# Editing a nanobody against an Lrp/AsnC family regulator

The target, an Lrp/AsnC family transcriptional regulator from Actinomycetes: GKHAVVIGRSAGVIAGFHAQLDLAALGLPIQALIKVRLGSHNRDEVLRFHAKLAKIPGMLTAFHVAGEDDYLLHVAVASPEVLRDLVLEHINVHRAVRQTETQLVFNVLPGTGPLTATQAQP

The starting nanobody: QVQLVESGGGLVQAGGSLRLSCAASGSISSIDRMGWYRQAPGKQRELVAAILSTGRTNYADSVKGRFTISRDNAKNTVYLQMNSLKPGDTAVYYCNLITIDGTRSDQYWGQGTQVTVSS

Co-folded model of the target and the binder:
């Protein structure tokens, strides 16, 4: 609940703070989710792909997921052409990658999070 | 649903030439990138050359000026003309193809063809 925020600062539960960026103002108005399915591959190829994810241009967040896809990549780019080039030149160049599926993100709606008014009292 | 068949590999003397071909068959909606990678024993697979549907090409520095990639869209075939071959070009060469159909991309690999350059 909300009392956990006060306790979190003193007990180290709050890991840090960061700014919320206006991606369109930064020239990155197009957001996409790229689902990545890996193919038959050895562990070294997977580790190389995993290690490169944070350095992909436009990368906001990479999720290693369960299910039929292996990764979900949230990216922001300047144009559809840059998005296509990102997929072809920065994702599909990895041998481990078999397939991608790209979905445009129209809006990102933040949730209220785990801290609610229900636990506001000490 | 897409199969790649490489041909044209073999043994050649240093300074010689080979032409690799890779034909794609099956359900092919659009070929956005075709290319050749190679892998020598004990090394990682590396890009040799790629050609995009726009005609834009990309070459590894080690092969620039000696290798030429081209494509025949009517036959869904990519070629690698390899001139002035050196012993260091010895490797298994793999055909690579990326298709885009709407929002989906798929990557395909051939089984590889051996190129051996003797000194």
């Amino acid at each position: 609940g909300k009392h956990a925020v006060v306790i979190g600062r003193s007990a180290g539960v709050i890991a840090g703070f960061h700014a919320q960026l206006d991606l369109a103002a930064l020239g990155l108005p197009i957001q996409a989710l790229i689902k990545v399915r890996l193919g038959s591959h050895n562990r070294d190829e997977v580790l190389r792909f995993h290690a490169k994810l944070a350095k992909i241009p436009g990368m906001l967040t990479a999720f290693h997921v369960a299910g039929e896809d292996d990764y979900l990549l949230h990216v922001a780019v300047a144009s559809p052409e840059v998005l296509r080039d990102l997929v072809l030149e920065h994702i599909n160049v990895h041998r481990a990658v078999r397939q991608t599926e790209t979905q445009l993100v129209f809006n990102v709606l933040p949730g209220t999070g785990p801290l609610t008014a229900t636990q506001a009292q000490p | 649903q897409v199969q790649l068949v490489e041909s044209g590999g073999g043994l050649v003397q240093a300074g010689g030439s080979l032409r690799l071909s890779c034909a794609a068959s099956g359900s092919i909606s659009s070929i956005d990138r075709m290319g050749w990678y190679r892998q020598a024993p004990g090394k990682q697979r590396e890009l040799v050359a790629a050609i995009l549907s726009t005609g834009r090409t990309n070459y590894a520095d080690s092969v620039k000026g000696r290798f030429t990639i081209s494509r025949d869209n009517a036959k869904n075939t990519v070629y690698l003309q390899m001139n002035s071959l050196k012993p260091g070009d010895t490797a298994v060469y793999y055909c690579n193809l990326i298709t885009i159909d709407g929002t989906r991309s798929d990557q395909y690999w051939g089984q590889g063809t051996q190129v051996t350059v003797s000194s």

The site combined a helical patch, around target Arg84, Leu88 and Glu89, with a loop leading into a strand at Arg98. The nanobody's CDR3 paired with that strand through backbone hydrogen bonds, while CDR1 and CDR2 formed salt bridges to the helix. Residues are numbered sequentially along each chain, not by an antibody convention. All structures and binding effects described here are computed, and would need testing by experiment.

## Round 1

With alanine in place of Ser105 and glutamate in place of Gln107, the nanobody was predicted to bind far worse. Ser105 had hydrogen-bonded to target Asn92 and Thr100, and Gln107 to the backbone of target Asn92, His94 and Val97. The variant could not be placed reliably. Glutamate lacks glutamine's hydrogen-bond donor, so it may have suited that backbone poorly.

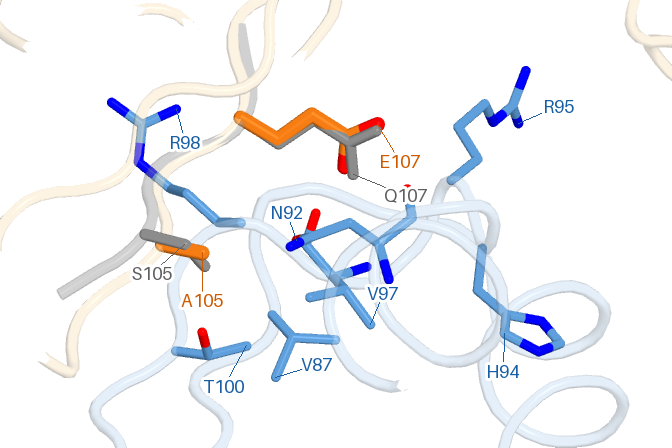
Binder Glu107 and Ala105 overlaid on the earlier pose near target Asn92, Val97 and Thr100, with old side chains gray, new ones orange and target residues blue. Only one of the repeated predictions is pictured each time, with dashes for its possible hydrogen bonds; the text follows the consensus of the predictions, so the two can differ.

## Round 2

Serine in place of Thr103, serine in place of Asp106 and histidine in place of Gln107 left predicted affinity about the same, and were not kept. Ser103 preserved the hydrogen bond to target Glu101, Ser106 added one to target Gln99, and His107 still bonded to target Asn92 and Val97. Elsewhere, binder Arg104 gained a salt bridge and binder Asp32 lost one, so the changes may have balanced.

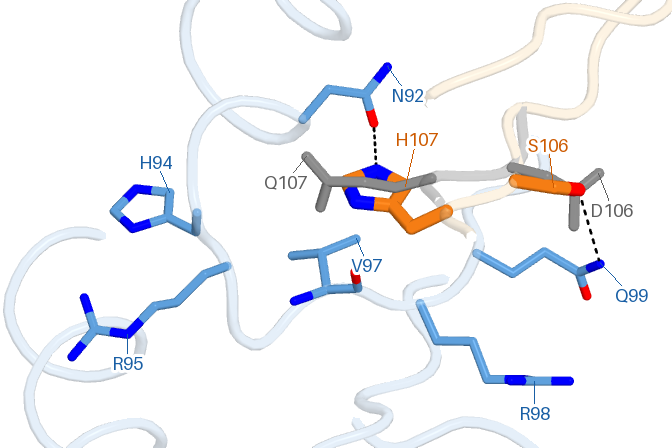
Binder His107 and Ser106 beside target Asn92, Val97, Arg98 and Gln99.

## Round 3

Serine in place of Thr103 and leucine in place of Ser105 brought a large predicted loss. Both positions kept their backbone pairing but lost side-chain hydrogen bonds, and Leu105 lay against target Leu88, which binder Asp32 and Ile100 no longer touched. Since Ser103 had been tolerated in round 2, leucine's bulk was the likelier cause.

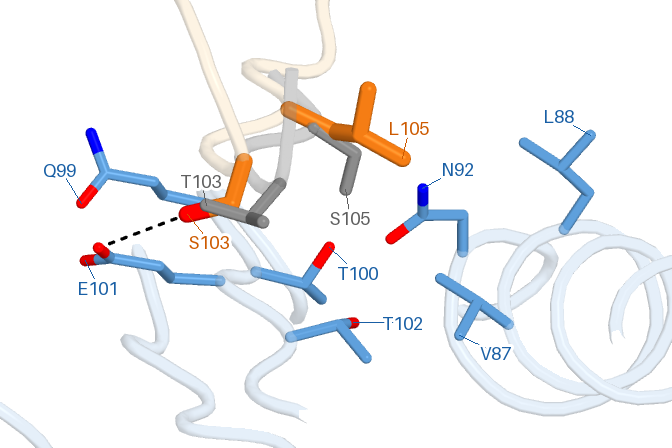
Binder Leu105 and Ser103 with target Leu88, Asn92, Thr100 and Glu101.

## Round 4

Leucine in place of Ile98, serine in place of Thr103 and histidine in place of Gln107 made little difference by the score, so the starting design remained the current lead. Leu98 kept contact with target Asn92 but not Leu88, Ser103 lost the bond to target Glu101, and His107 hydrogen-bonded to target Asn92. Histidine, also a donor, again seemed a workable substitute for glutamine.

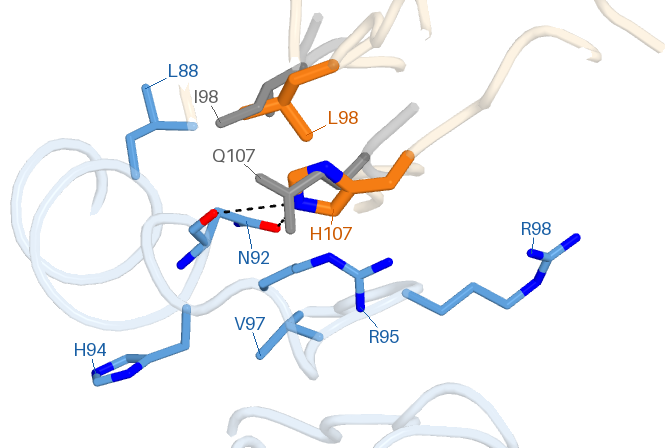
Binder His107 and Leu98 near target Leu88, Asn92 and Val97.

## Round 5

With isoleucine in place of Arg56, phenylalanine in place of Ile98 and tryptophan in place of Ile100, the modelled interface deteriorated sharply. Arg56 had formed a salt bridge with target Glu89, and both original isoleucines had rested on target Leu88. No dependable pose emerged, leaving aromatic crowding and the missing charge as possible explanations.

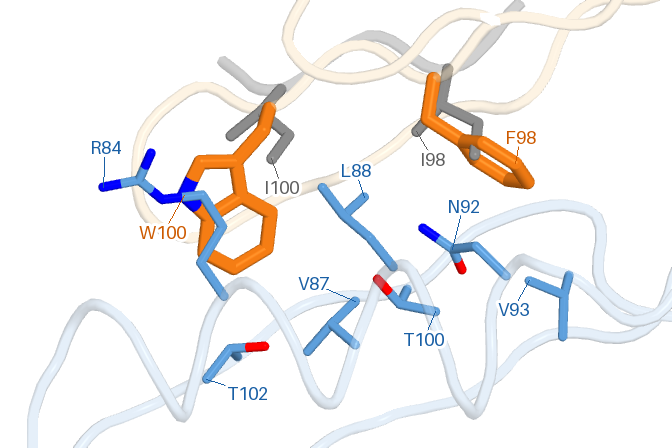
Binder Phe98 and Trp100 with target Arg84, Leu88 and Asn92.

## Round 6

Aspartate in place of Arg33, valine in place of Arg56 and tryptophan in place of Ile98 greatly decreased predicted affinity. Arg33 had only grazed target Leu88 and Val93, and the variant's contacts were uncertain. Like round 5, this round removed the bridge to target Glu89 and enlarged binder position 98, suggesting a shared cause.

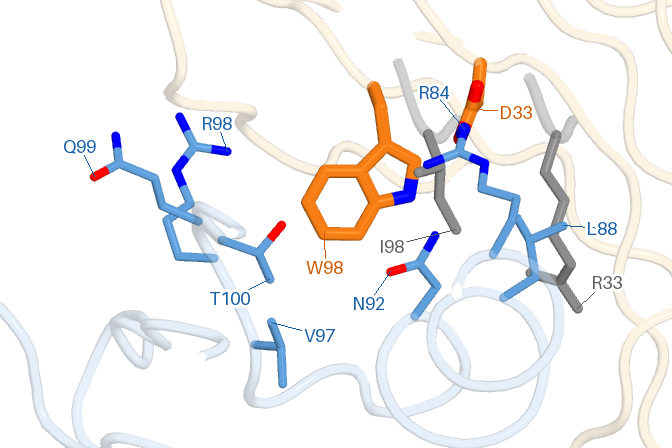
Binder Trp98 and Asp33 with target Arg84, Leu88 and Asn92.

## Round 7

A variant with serine in place of Asp32, glutamate in place of Ile98 and valine in place of Thr103 was far inferior by the score. It had no reliable pose. The edits removed side chains that had paired with target Arg84 and Glu101, and put a charge where isoleucine had met the hydrophobic target Leu88. Any of these could have contributed.

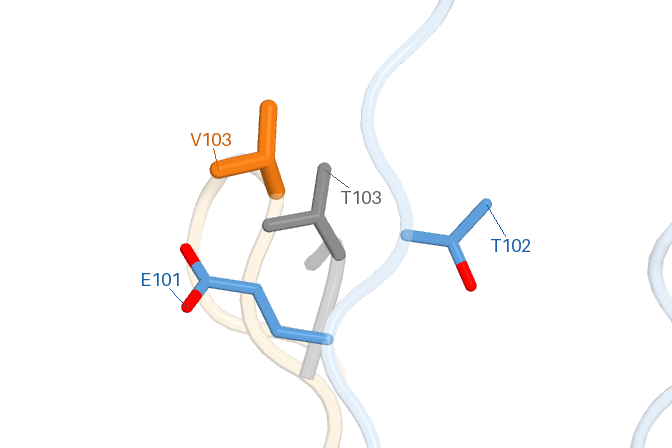
Valine in place of binder Thr103, beside target Glu101 and Thr102.

## Round 8

Serine in place of Asp32, lysine in place of Leu52 and arginine in place of Ser53 were predicted to be roughly neutral, and were set aside. Ser32 exchanged the salt bridge with target Arg84 for a hydrogen bond, while Lys52 bridged to target Glu89, which leucine had scarcely reached. Arg53 brought positive charge close to target Arg84, perhaps offsetting that new attraction.

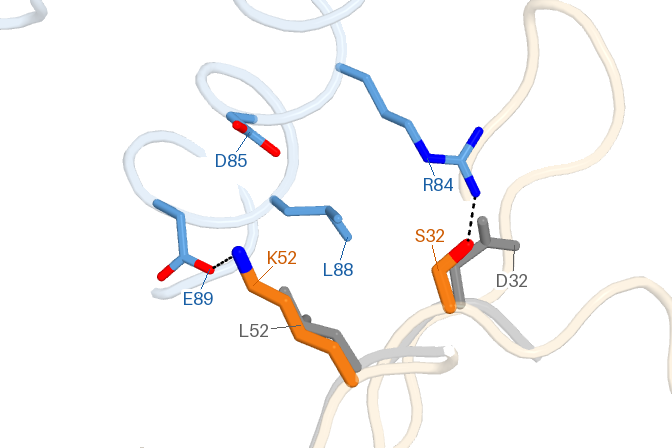
Binder Ser32 and Lys52 near target Arg84, Leu88 and Glu89.

## Round 9

Tyrosine in place of Leu52, tryptophan in place of Arg104 and alanine in place of Ser105 produced a predicted gain, and this design became the current lead. Whereas Arg104 had touched only target Gln99, Trp104 spread across target Lys35, Arg37, Gln99, Thr100 and Glu101. Tyr52 settled against target Arg84 and Leu88, and Ala105 kept just the backbone pairing with target Thr100.

The pose shifted, bringing binder Arg33 and Tyr37 onto target Leu88 and drawing binder Ile98 away. Aromatic rings lie well against long side chains such as arginine and lysine, which may explain the gain, although no edit was tested alone. The tolerance of alanine also pointed to Glu107 as the likelier problem in round 1.

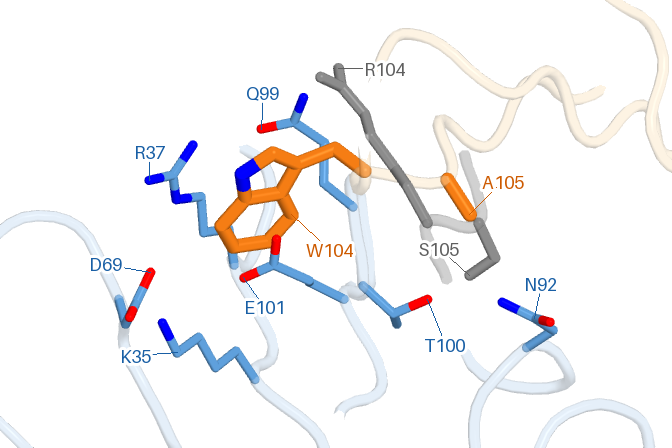
Binder Trp104 and Ala105 with target Lys35, Arg37, Gln99, Thr100 and Glu101.

## Round 10

With leucine in place of Arg33 and glutamate in place of Asn58, the design was predicted to bind worse than the current lead. Leu33 still touched target Leu88 but lost the hydrogen bond to target Asn92. Glu58 replaced a hydrogen bond to target Asp85 with a close approach of negative charges, a plausible source of repulsion.

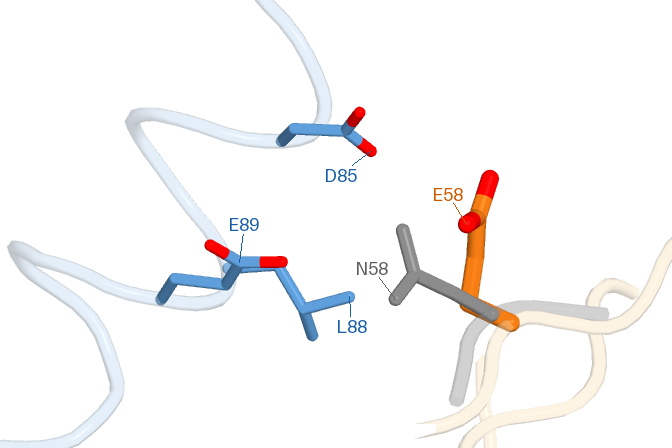
Glutamate in place of binder Asn58, near target Asp85, Leu88 and Glu89.

## Round 11

Glutamate in place of Tyr52 and leucine in place of Asn58 improved the modelled interface, and both were carried forward. Glu52 traded tyrosine's packing for a salt bridge with target Arg84, despite lying near target Asp85. Leu58 gave up asparagine's hydrogen bond and rested against target Asp85 and Glu89. Unlike Glu58, it could cover these acids without repelling them, though the gain may have come from either edit.

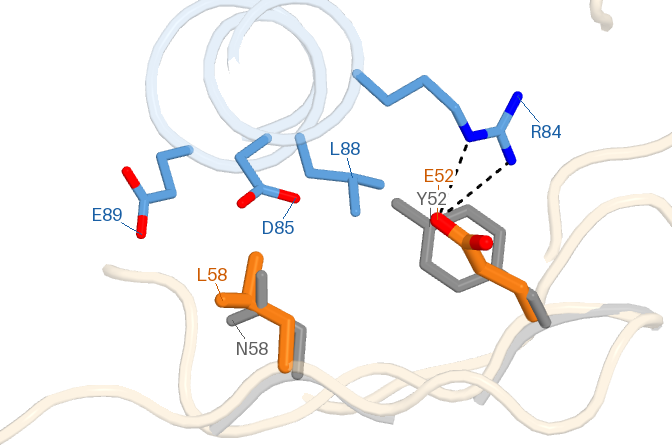
Binder Leu58 and Glu52 beside target Arg84, Asp85 and Glu89.

## Round 12

Glutamine in place of Trp104 and threonine in place of Asp106 led to a large predicted loss. Trp104 had covered the target's strand surface, and Asp106 had hydrogen-bonded to target Gln99. The variant could not be positioned with confidence, so the loss could not be traced to either contact.

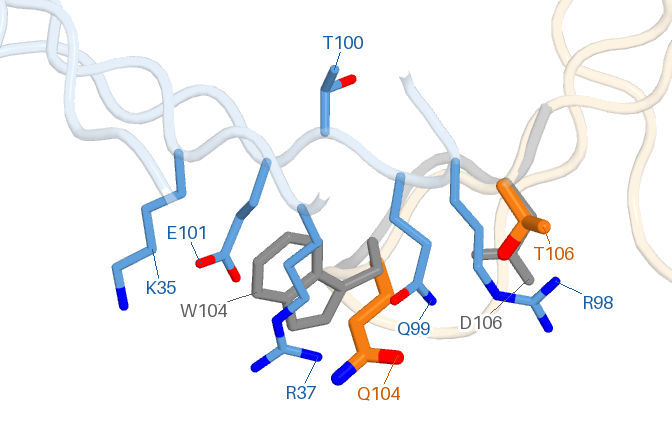
Binder Gln104 and Thr106 overlaid on the earlier pose near target Lys35, Arg37 and Gln99.

## Round 13

Tryptophan in place of Asp32, glutamine in place of Glu52 and glutamine in place of Trp104 left predicted affinity essentially unchanged, and the current lead stood. The salt bridges to target Arg84 disappeared, and Gln104 touched only target Gln99. In a shifted pose, however, Trp32 covered target Leu88, Glu89 and Val93. This packing may have compensated; Trp104 was evidently not required in every setting.

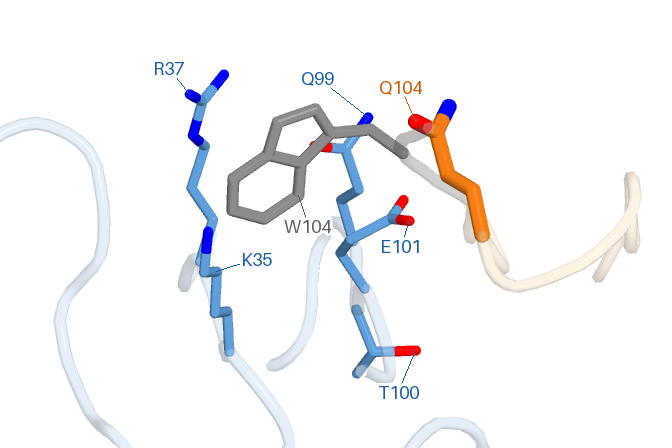
Glutamine in place of binder Trp104, with target Lys35, Arg37, Gln99 and Glu101.

## Round 14

With methionine in place of Asp32, leucine in place of Arg56 and methionine in place of Thr103, predicted affinity decreased steeply. In the current lead, Asp32 bridged to target Arg84, Arg56 bridged to target Asp85, and Thr103 hydrogen-bonded to target Glu101. No trustworthy pose was found, possibly because nonpolar side chains could not replace these links.

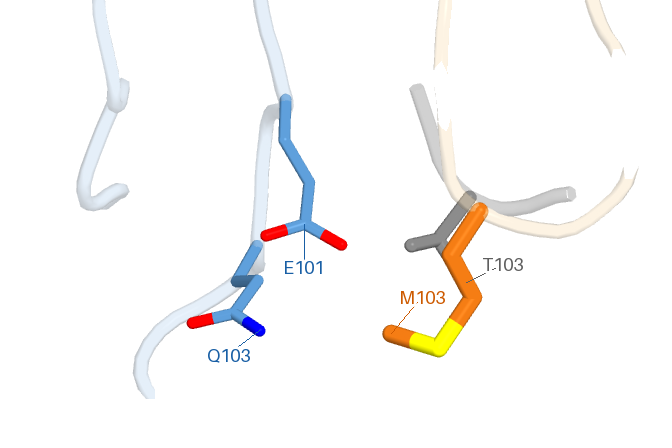
Binder Met103 overlaid on the earlier pose beside target Glu101 and Gln103.

## Round 15

Leucine in place of Arg33 and leucine in place of Ala105 gave a design far inferior by the score. Arg33 had leaned on target Leu88, and Ala105 had paired with target Thr100; the new contacts were unresolved. Each leucine had appeared in an earlier predicted loss, and the resemblance to round 3 suggested limited room at binder position 105.

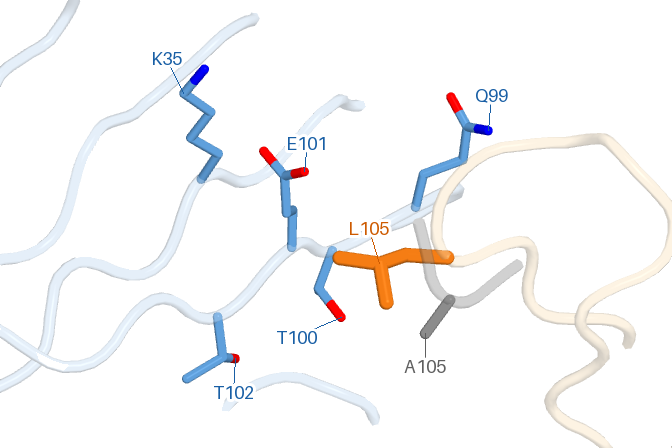
Binder Leu105 overlaid on the earlier pose near target Gln99, Thr100 and Glu101.

## Round 16

With serine in place of Ala105 and lysine in place of Gln107, the modelled interface deteriorated severely. Gln107 had been hydrogen-bonded into the target loop at Asn92, His94 and Val97, and the variant had no convincing pose. Serine merely restored the starting residue opposite target Thr100, so the longer, charged lysine was the more probable cause.

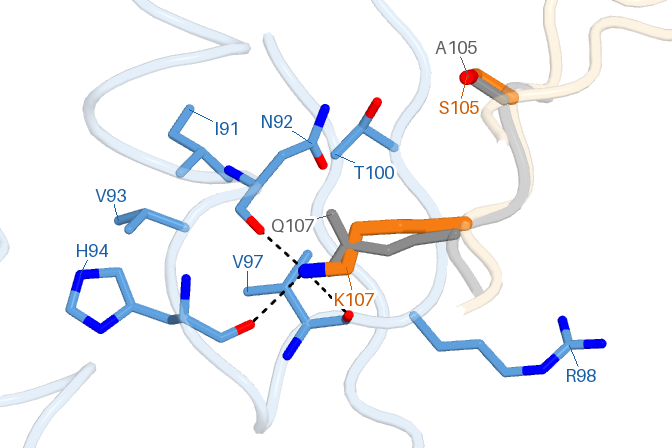
Binder Lys107 and Ser105 with target Asn92, His94, Val97 and Thr100.

## Round 17

Carrying glutamate in place of Ala50 and histidine in place of Arg56, the nanobody was predicted to bind far worse. Ala50 had just brushed target Leu88, while Arg56 had touched target Glu81 and bridged to Asp85. The new pose was uncertain, but adding an acid and removing a positive charge probably suited this acidic stretch of helix poorly.

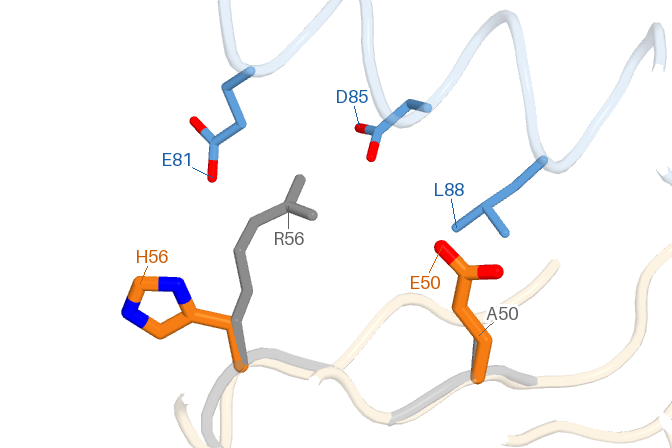
Binder His56 and Glu50 overlaid on the earlier pose near target Glu81, Asp85 and Leu88.

## The final design and what the target favored

The best design came from round 11: QVQLVESGGGLVQAGGSLRLSCAASGSISSIDRMGWYRQAPGKQRELVAAIESTGRTLYADSVKGRFTISRDNAKNTVYLQMNSLKPGDTAVYYCNLITIDGTWADQYWGQGTQVTVSS

It differed from the start by Glu52, Leu58, Trp104 and Ala105, and was predicted to bind far better, through a confidently modelled interface.

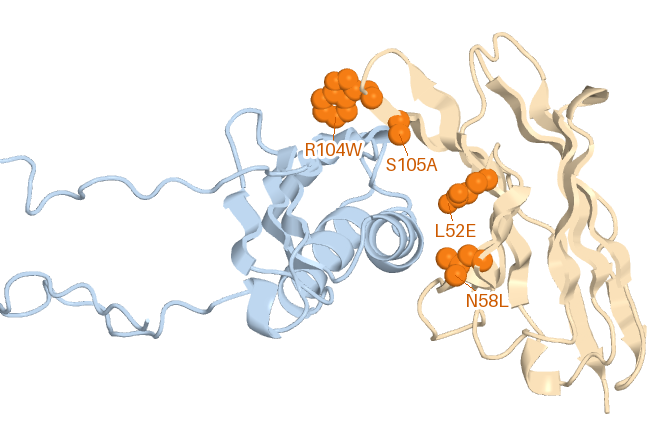
The final complex, with the target pale blue, the binder pale orange and the side chains that differ from the start as orange spheres.

Along the target's strand and loop, the predictions favored backbone pairing by CDR3, with a small side chain at binder position 105 and a neutral hydrogen-bond donor, glutamine or histidine, at 107. In the best design, a broad aromatic at binder position 104 covered target Lys35 and Arg37, while short polar residues at binder positions 103 and 106 bonded to target Glu101 and Gln99.

On the helix, they favored complementary charges: binder Asp32 and Glu52 facing target Arg84, and binder Arg56 facing target Asp85, with uncharged binder Leu58 alongside. Tryptophan at binder position 32 offered a possible alternative in a shifted pose.

The predictions disfavored binders with leucine at 33 or 105, a charge at 107, an aromatic or acid at 98, glutamate at 50 or 58, or any tested replacement of Arg56. Each of these came with other edits, so their individual costs remained inferences.